User: An aromatic ring, a phenylalanine on a helix, stands out at this site on a DUF3343 domain-containing protein from an Oscillospiraceae bacterium. The binder is a nanobody.

Target: MQRYCFTFRSITSAMQAQTLLKQAGIPAALMRTPSELRTHGCGYCLSVGEKSYFASESILMQGEKRYQKSYQRTEHGSWQEVEA

Starting nanobody: QVQLQESGGGLVQAGGSLRLSCAVSGILVSSAVMYWYRQAPGKQRELVAIIDPDGYTYYADSAKGRFTISRDNTKNTVYLQMDNLKPEDTAVYYCNAYRRRRNYWGQGTQVTVSS

Co-folded model of the target and the binder:
């Protein structure tokens, strides 16, 4: 079950991030950012499973931050920004 | 004040095993994403294994099936069990902790695998 997403301004940066996660054995689905989140200018996101969030966030923060924001899908089906 | 100290490296023949330890002070290993990386001479540092705060593990393809990351929360120590070692595993192995958007690194321990 995909419970988190990381947002990106370009498909190129999302694909680069996806490659980093794949190299660590973490599957991530590239998709269009959910419509309710697109007001921030980030049209693409990588969706990861609930148990992969900490490792994924860590990998995408190594050296330089590779994503704009991260969101958790609530039990009601909406998205909530993950606090730093 | 956060410190990571690797140990357990050494010289081993191909096919042998080693267990690396990373003793941590200043933070709880159960509160961080813990990594093992390695760096061979003239090469870039590469990921080996990850254990996250919830205990989920992830491995690079080169380590799958041969290496096992684990931790002991009571000793605040992370381990890397390395089995069926090959000469291409020769590298300095580093422990790394990521917590609250900060990275902490150990000094590394040398592993040398002879053919």
């Amino acid at each position: 079950m995909q419970r988190y997403c990381f947002t990106f301004r370009s498909i190129t940066s999302a694909m680069q991030a996806q490659t980093l996660l794949k190299q660590a054995g973490i599957p991530a689905a590239l998709m269009r950012t959910p419509s309710e989140l697109r007001t921030h200018g980030c049209g693409y996101c990588l969706s990861v499973g609930e148990k992969s969030y900490f490792a994924s966030e860590s990998i995408l923060m190594q050296g330089e931050k590779r994503y704009q924001k991260s969101y958790q899908r609530t039990e009601h089906g909406s998205w909530q920004e993950v606090e730093a | 004040q956060v410190q990571l100290q690797e140990s357990g490296g050494g010289l081993v023949q191909a096919g042998g095993s080693l267990r690396l330890s990373c003793a941590v002070s200043g933070i709880l290993v159960s509160s961080a994403v813990m990594y093992w990386y390695r760096q061979a001479p003239g090469k870039q540092r590469e990921l080996v294994a990850i254990i996250d705060p919830d205990g989920y593990t992830y491995y690079a393809d080169s380590a799958k099936g041969r290496f096992t990351i684990s931790r002991d929360n009571t000793k605040n120590t992370v381990y890397l069990q390395m089995d069926n070692l090959k000469p291409e595993d020769t590298a300095v192995y580093y422990c790394n902790a990521y917590r609250r958007r900060r990275n902490y690194w150990g000094q590394g321990t040398q592993v040398t695998v002879s053919s």

Expert: Every structure and outcome here is computed, not measured. Numbering runs sequentially along each chain, not by an antibody scheme. Substitutions are always in the binder, and each round is compared with the incumbent, the best design so far.

User: My colleague thinks Y56F binds more poorly. Is that so?

Expert: Yes, predicted binding is weaker. Y56 in CDR2 rests against target K51, and the variant has no reliable pose. The hydroxyl seems to matter, though the contacts don't show why.

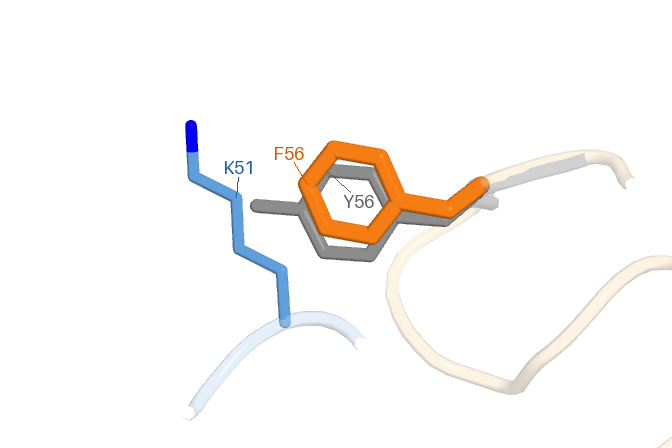
Y56F beside target K51, with the old side chain gray, the new orange and target residues blue. Throughout, dashed lines are the polar contacts of just the one model drawn; the text counts only contacts that most of the models share.

User: Do Y35K, Y59L and R101P together impair binding?

Expert: No, predicted binding improves greatly, making this the incumbent. In CDR1, Y35 lay against target S58 and I59 and hydrogen-bonded to both; flexible K35 bonds to S58's side chain and backbone and to Q62. L59 in CDR2 remains peripheral. In CDR3, P101 gives up packing but removes a positive charge near target K65, while binder R100 gains a salt bridge to target E57. No single substitution can be credited yet.

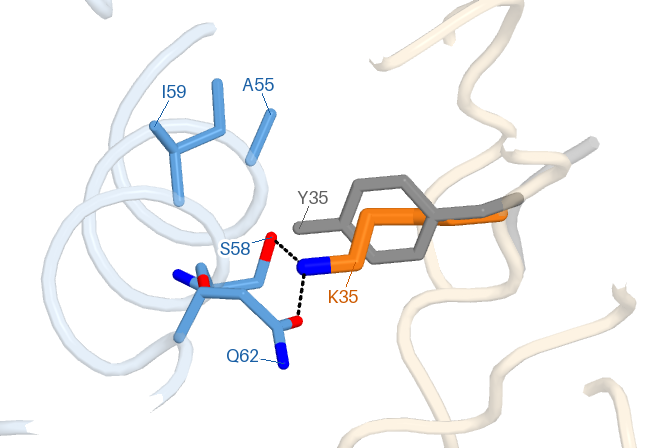
Y35K with target A55, S58, I59 and Q62.

User: What would you expect from Y98R?

Expert: Probably much weaker binding. Y98 in CDR3 lies across target E57, S58 and M61, hydrogen-bonding to E57. Arginine forms a salt bridge with E57, but the pose shifts and binder K35 loses two hydrogen bonds. Charge apparently cannot replace the ring's packing.

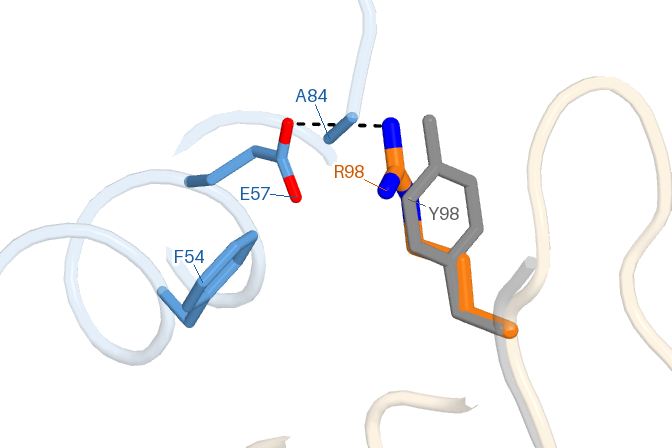
Y98R with target F54, E57 and A84.

User: Any benefit from K35Y with Y58F?

Expert: None; predicted binding is far worse, with no credible pose. The pair removes K35's amine and the hydroxyl of CDR2's Y58, which bonded to target K51's backbone. Either loss could be responsible.

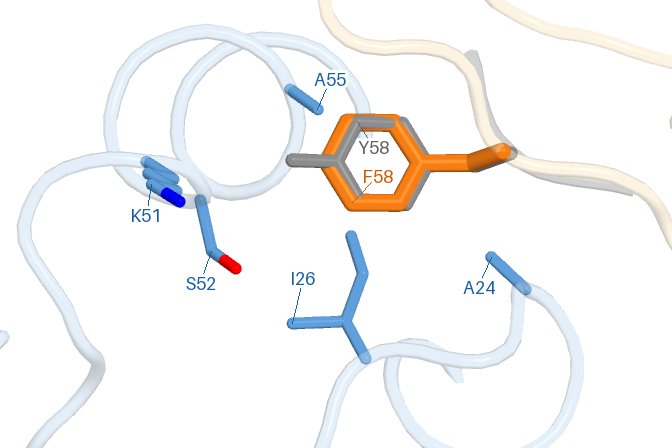
Y58F with target I26, K51 and A55.

User: Is my colleague right that D52I with Y98H binds more poorly?

Expert: Yes, far more poorly in the prediction, which finds no dependable pose. D52 in CDR2 only grazed target K51 and F54, so losing Y98's broad contact is the likelier cause.

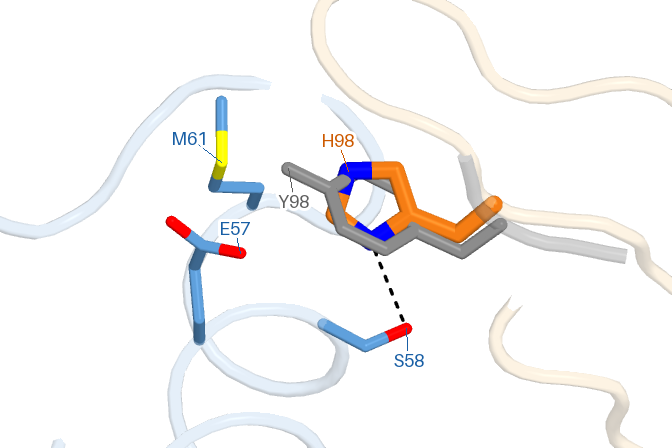
Y98H with target E57, S58 and M61.

User: Does D52E with N103W impair binding?

Expert: Yes, severely, as modelled, and the pose is uncertain. Glutamate lengthens a peripheral side chain, while bulky tryptophan replaces CDR3's hydrogen bond donor to target M61's backbone. Their effects can't be separated.

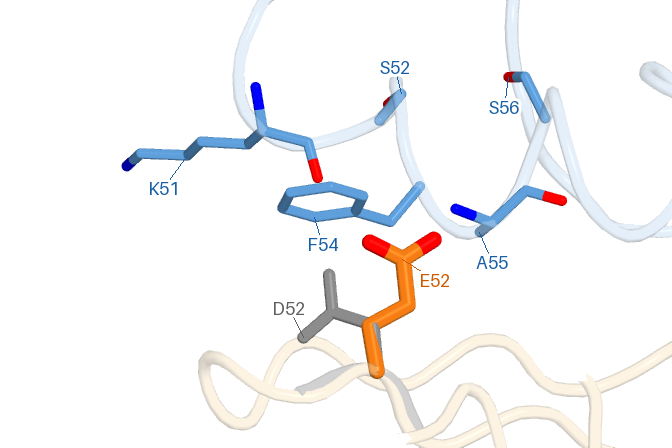
D52E overlaid on the incumbent's pose, near target K51 and F54.

User: What should Y98L do?

Expert: Probably weaken binding greatly. Leucine cannot hydrogen-bond to target E57, and it settles against F54 in a shifted pose that again costs binder K35 two bonds. Hydrophobicity alone seems insufficient.

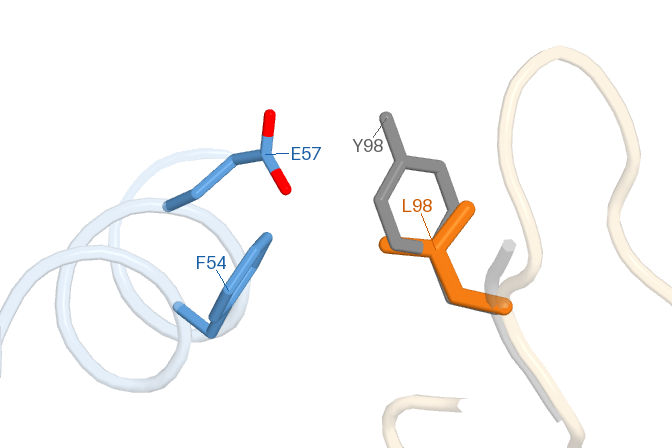
Y98L with target F54 and E57.

User: Any gain from D52Y with Y58V?

Expert: None; a large predicted loss, with no trustworthy pose. A ring replaces the small acid near target F54, and valine replaces the ring against target I26 and A55. Crowding or lost packing might explain it.

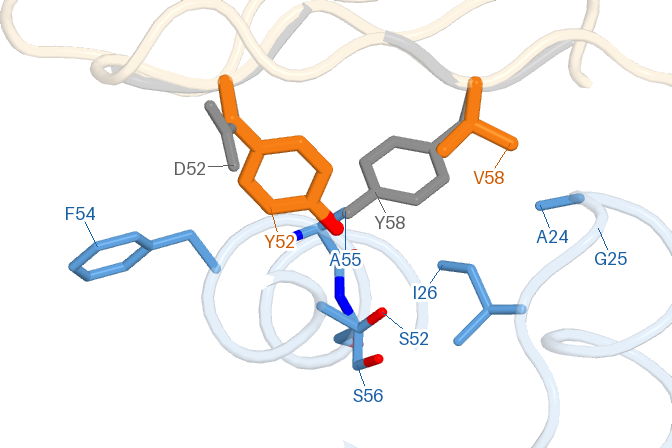
Y58V and D52Y overlaid on the incumbent's pose, near target I26, F54 and A55.

User: My colleague expects Y58T to bind more poorly. Do you?

Expert: No, predicted binding is comparable, and the incumbent stays. Threonine keeps contact with target I26 but loses A55 and the bond to K51's backbone, while binder D52 now meets target F54. The ring appears dispensable here.

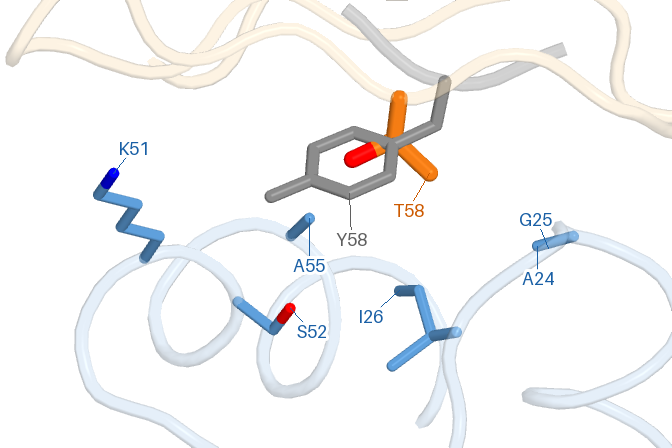
Y58T with target I26, K51 and A55.

User: Does R100G hurt binding?

Expert: Yes, a steep drop is predicted, with no reliable pose. R100 in CDR3 paired with target E57, bonded to E83's backbone and touched A84. Glycine offers no side chain and may loosen the loop.

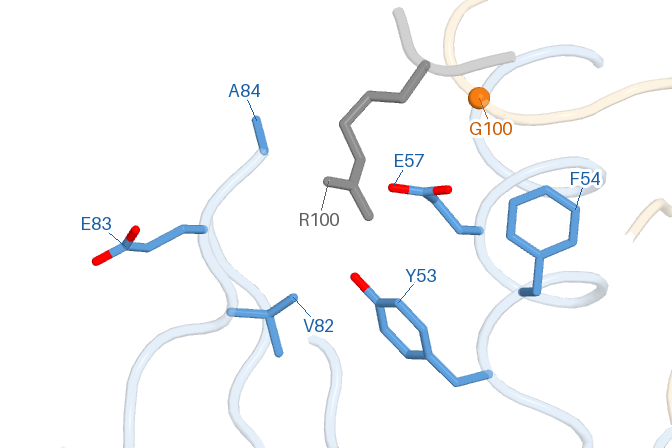
R100G with target E57, E83 and A84.

User: What do you expect from V33T, D52G and Y98N?

Expert: Probably far weaker binding; no convincing pose emerges. Threonine brings polarity to CDR1's contact with target F54 and S58, glycine removes a marginal side chain, and asparagine forfeits Y98's ring. Blame can't be apportioned.

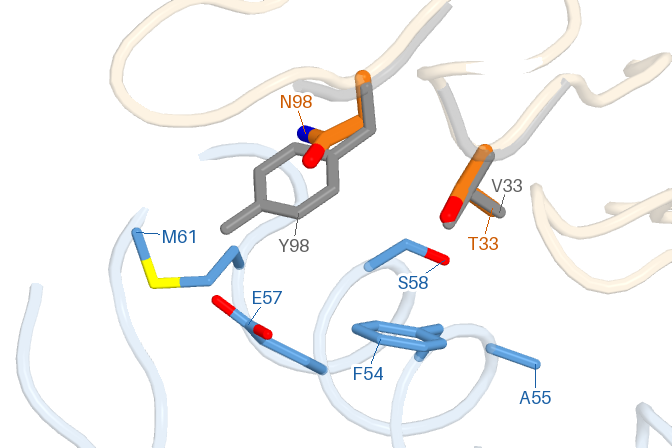
Y98N and V33T overlaid on the incumbent's pose, near target F54, E57, S58 and M61.

User: Any benefit from R100V?

Expert: None; predicted binding falls sharply and the pose is unresolved. Valine, like glycine, lacks the reach and charge to engage target E57 and E83, suggesting that flexibility alone doesn't explain glycine's result.

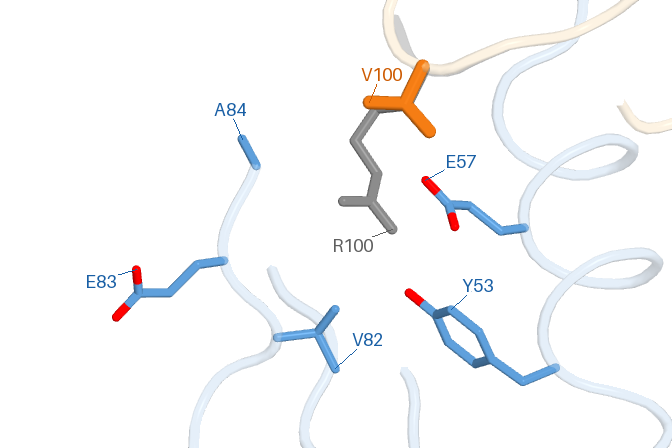
R100V overlaid on the incumbent's pose, near target E57, E83 and A84.

User: Is K35Y with Y58R the poorer binder, as my colleague thinks?

Expert: Yes, by a wide predicted margin, without a credible pose. The amine serving target S58 and Q62 goes again, and arginine puts positive charge near target K51. Both could contribute.

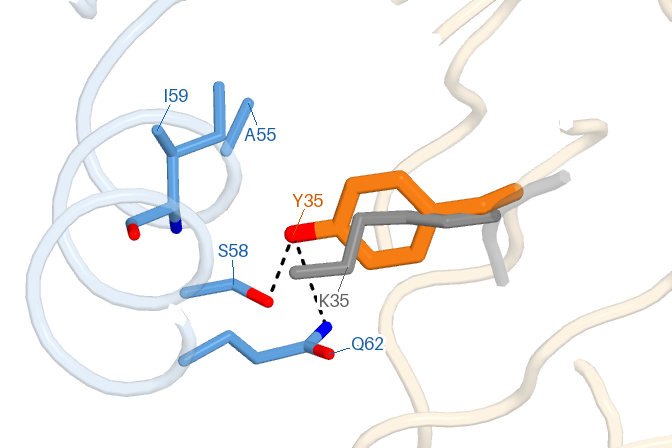
K35Y with target A55, S58, I59 and Q62.

User: Does Y98H alone impair binding?

Expert: Yes, heavily, in the model. The smaller ring just brushes target E57, the pose moves, and binder K35 loses the same two bonds. Tyrosine's size and hydroxyl together seem to hold the binder in register.

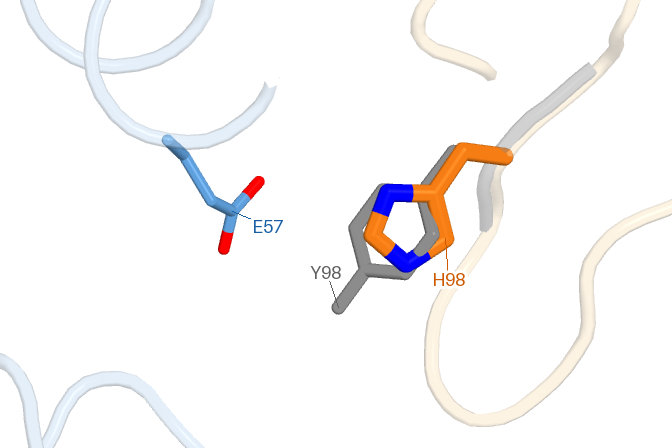
Y98H beside target E57.

User: What would Y56F do on this incumbent?

Expert: Probably weaken binding greatly. The contact with target K51 again gives way to an uncertain pose, although tyrosine shows no hydrogen bond to explain this.

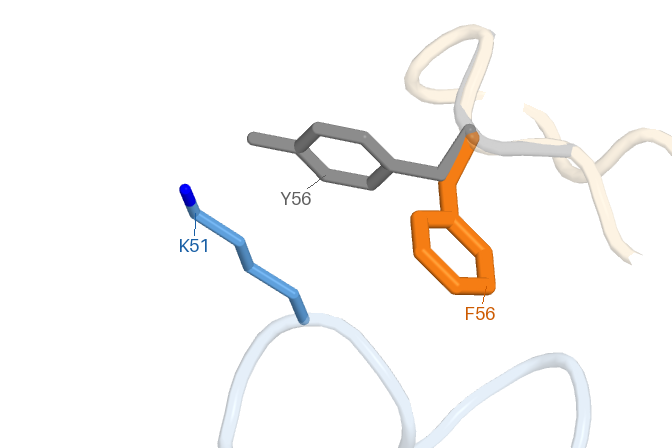
Y56F overlaid on the incumbent's pose, beside target K51.

User: Any benefit from L59Y?

Expert: Yes, a predicted benefit, and it becomes the incumbent. Leucine skimmed target A24 and G25; the restored tyrosine also skims Q23, while binder K35 loses its bond to target Q62. These contacts don't explain the gain.

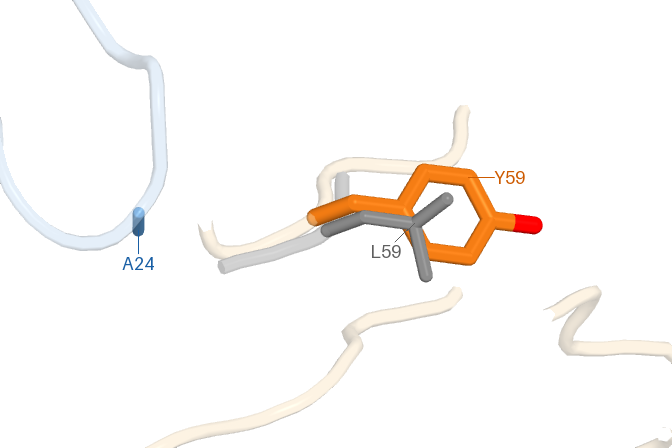
L59Y beside target A24.

User: My colleague thinks K35Y alone binds more poorly. True?

Expert: Yes, the predicted loss is large. Tyrosine bonds to target S58 and I59's backbone, but lysine's bond to S58's backbone disappears. Binder L47 and I50 lose packing on target I59 and A55, and binder N103 loses its bond to target M61. The slimmer lysine probably lets its neighbours seat closer.

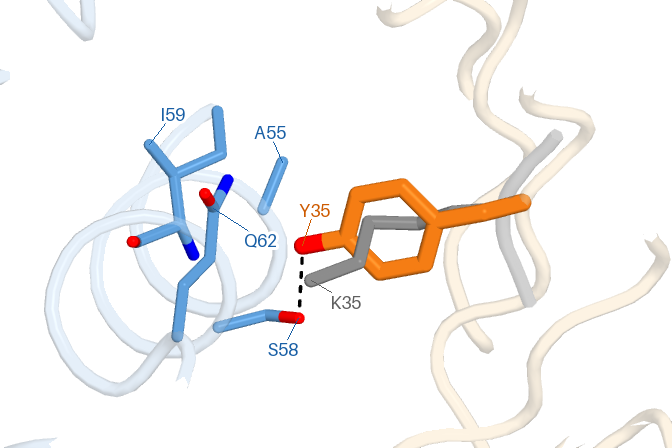
K35Y with target A55, S58, I59 and Q62.

User: Does Y58F with P101R impair binding?

Expert: No, predicted binding improves, giving a new incumbent. F58 keeps the packing on target I26, S52 and A55 without tyrosine's backbone bonds. R101 regains contact with target M61 and A84 despite nearby K65, while binder R100 loses its salt bridge. Added packing may outweigh these costs, but neither substitution is isolated.

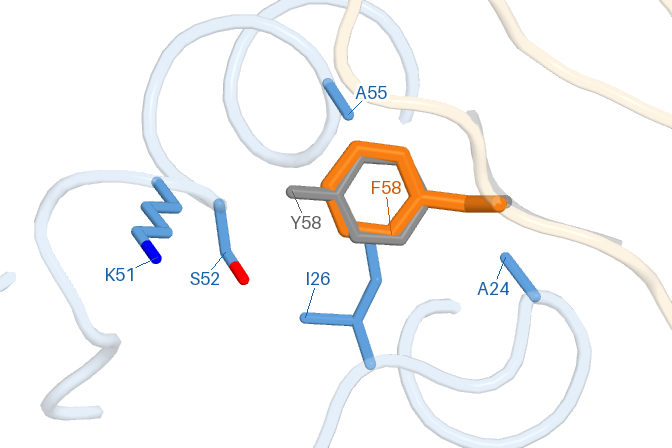
Y58F with target I26, K51, S52 and A55.

User: What would you expect from K35L with F58I?

Expert: Probably much weaker binding. Leucine cannot make lysine's hydrogen bonds and hardly reaches target S58, while isoleucine retains only target I26. Binder Y37 and P53 also lose their contacts with target Q62 and F54. Since threonine was tolerated at binder position 58, losing lysine is the likelier cause.

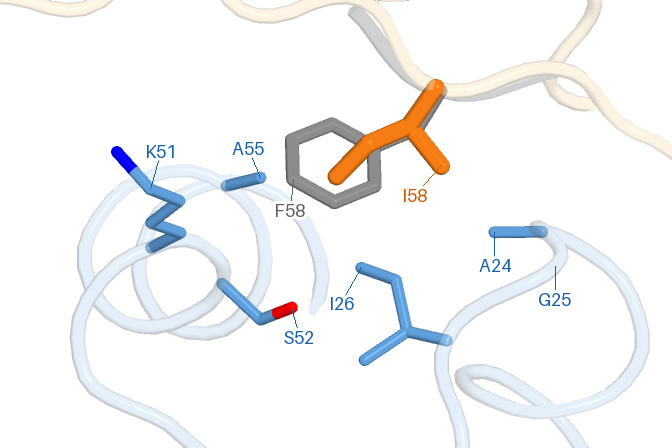
F58I with target I26, S52 and A55.

User: Which design is best overall, and what does this target want?

Expert: The incumbent from Y58F with P101R is best. It differs from the start only by Y35K and Y58F, and is predicted to bind far better, with a confident interface.

Final nanobody: QVQLQESGGGLVQAGGSLRLSCAVSGILVSSAVMKWYRQAPGKQRELVAIIDPDGYTFYADSAKGRFTISRDNTKNTVYLQMDNLKPEDTAVYYCNAYRRRRNYWGQGTQVTVSS

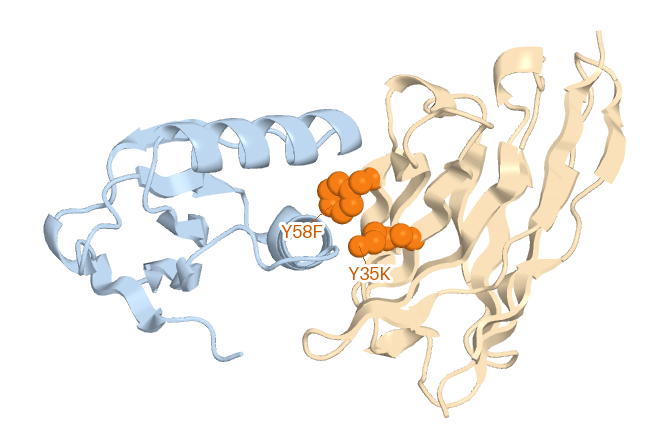
The final complex, target pale blue and binder pale orange, with side chains that differ from the start as orange spheres.

The predictions favor a slim hydrogen bond donor, lysine, at binder position 35, facing target S58 and Q62, and tyrosine at 98, spanning target E57, S58 and M61. Around them, binder V33 and P53 cover target F54, L47 and I50 cover target I59, and Y37, N103 and W105 meet target Q62.

They also favor tyrosine at binder positions 56 and 59, for unclear reasons, and arginine at 100, although its salt bridge is absent from the best design. Position 58 is more forgiving, with phenylalanine fitting against target I26, S52 and A55, and arginine at 101 is accommodated despite target K65.

They argue against tyrosine at 35, phenylalanine at 56, glycine or valine at 100, and arginine, leucine or histidine at 98, even when the replacement offers a salt bridge.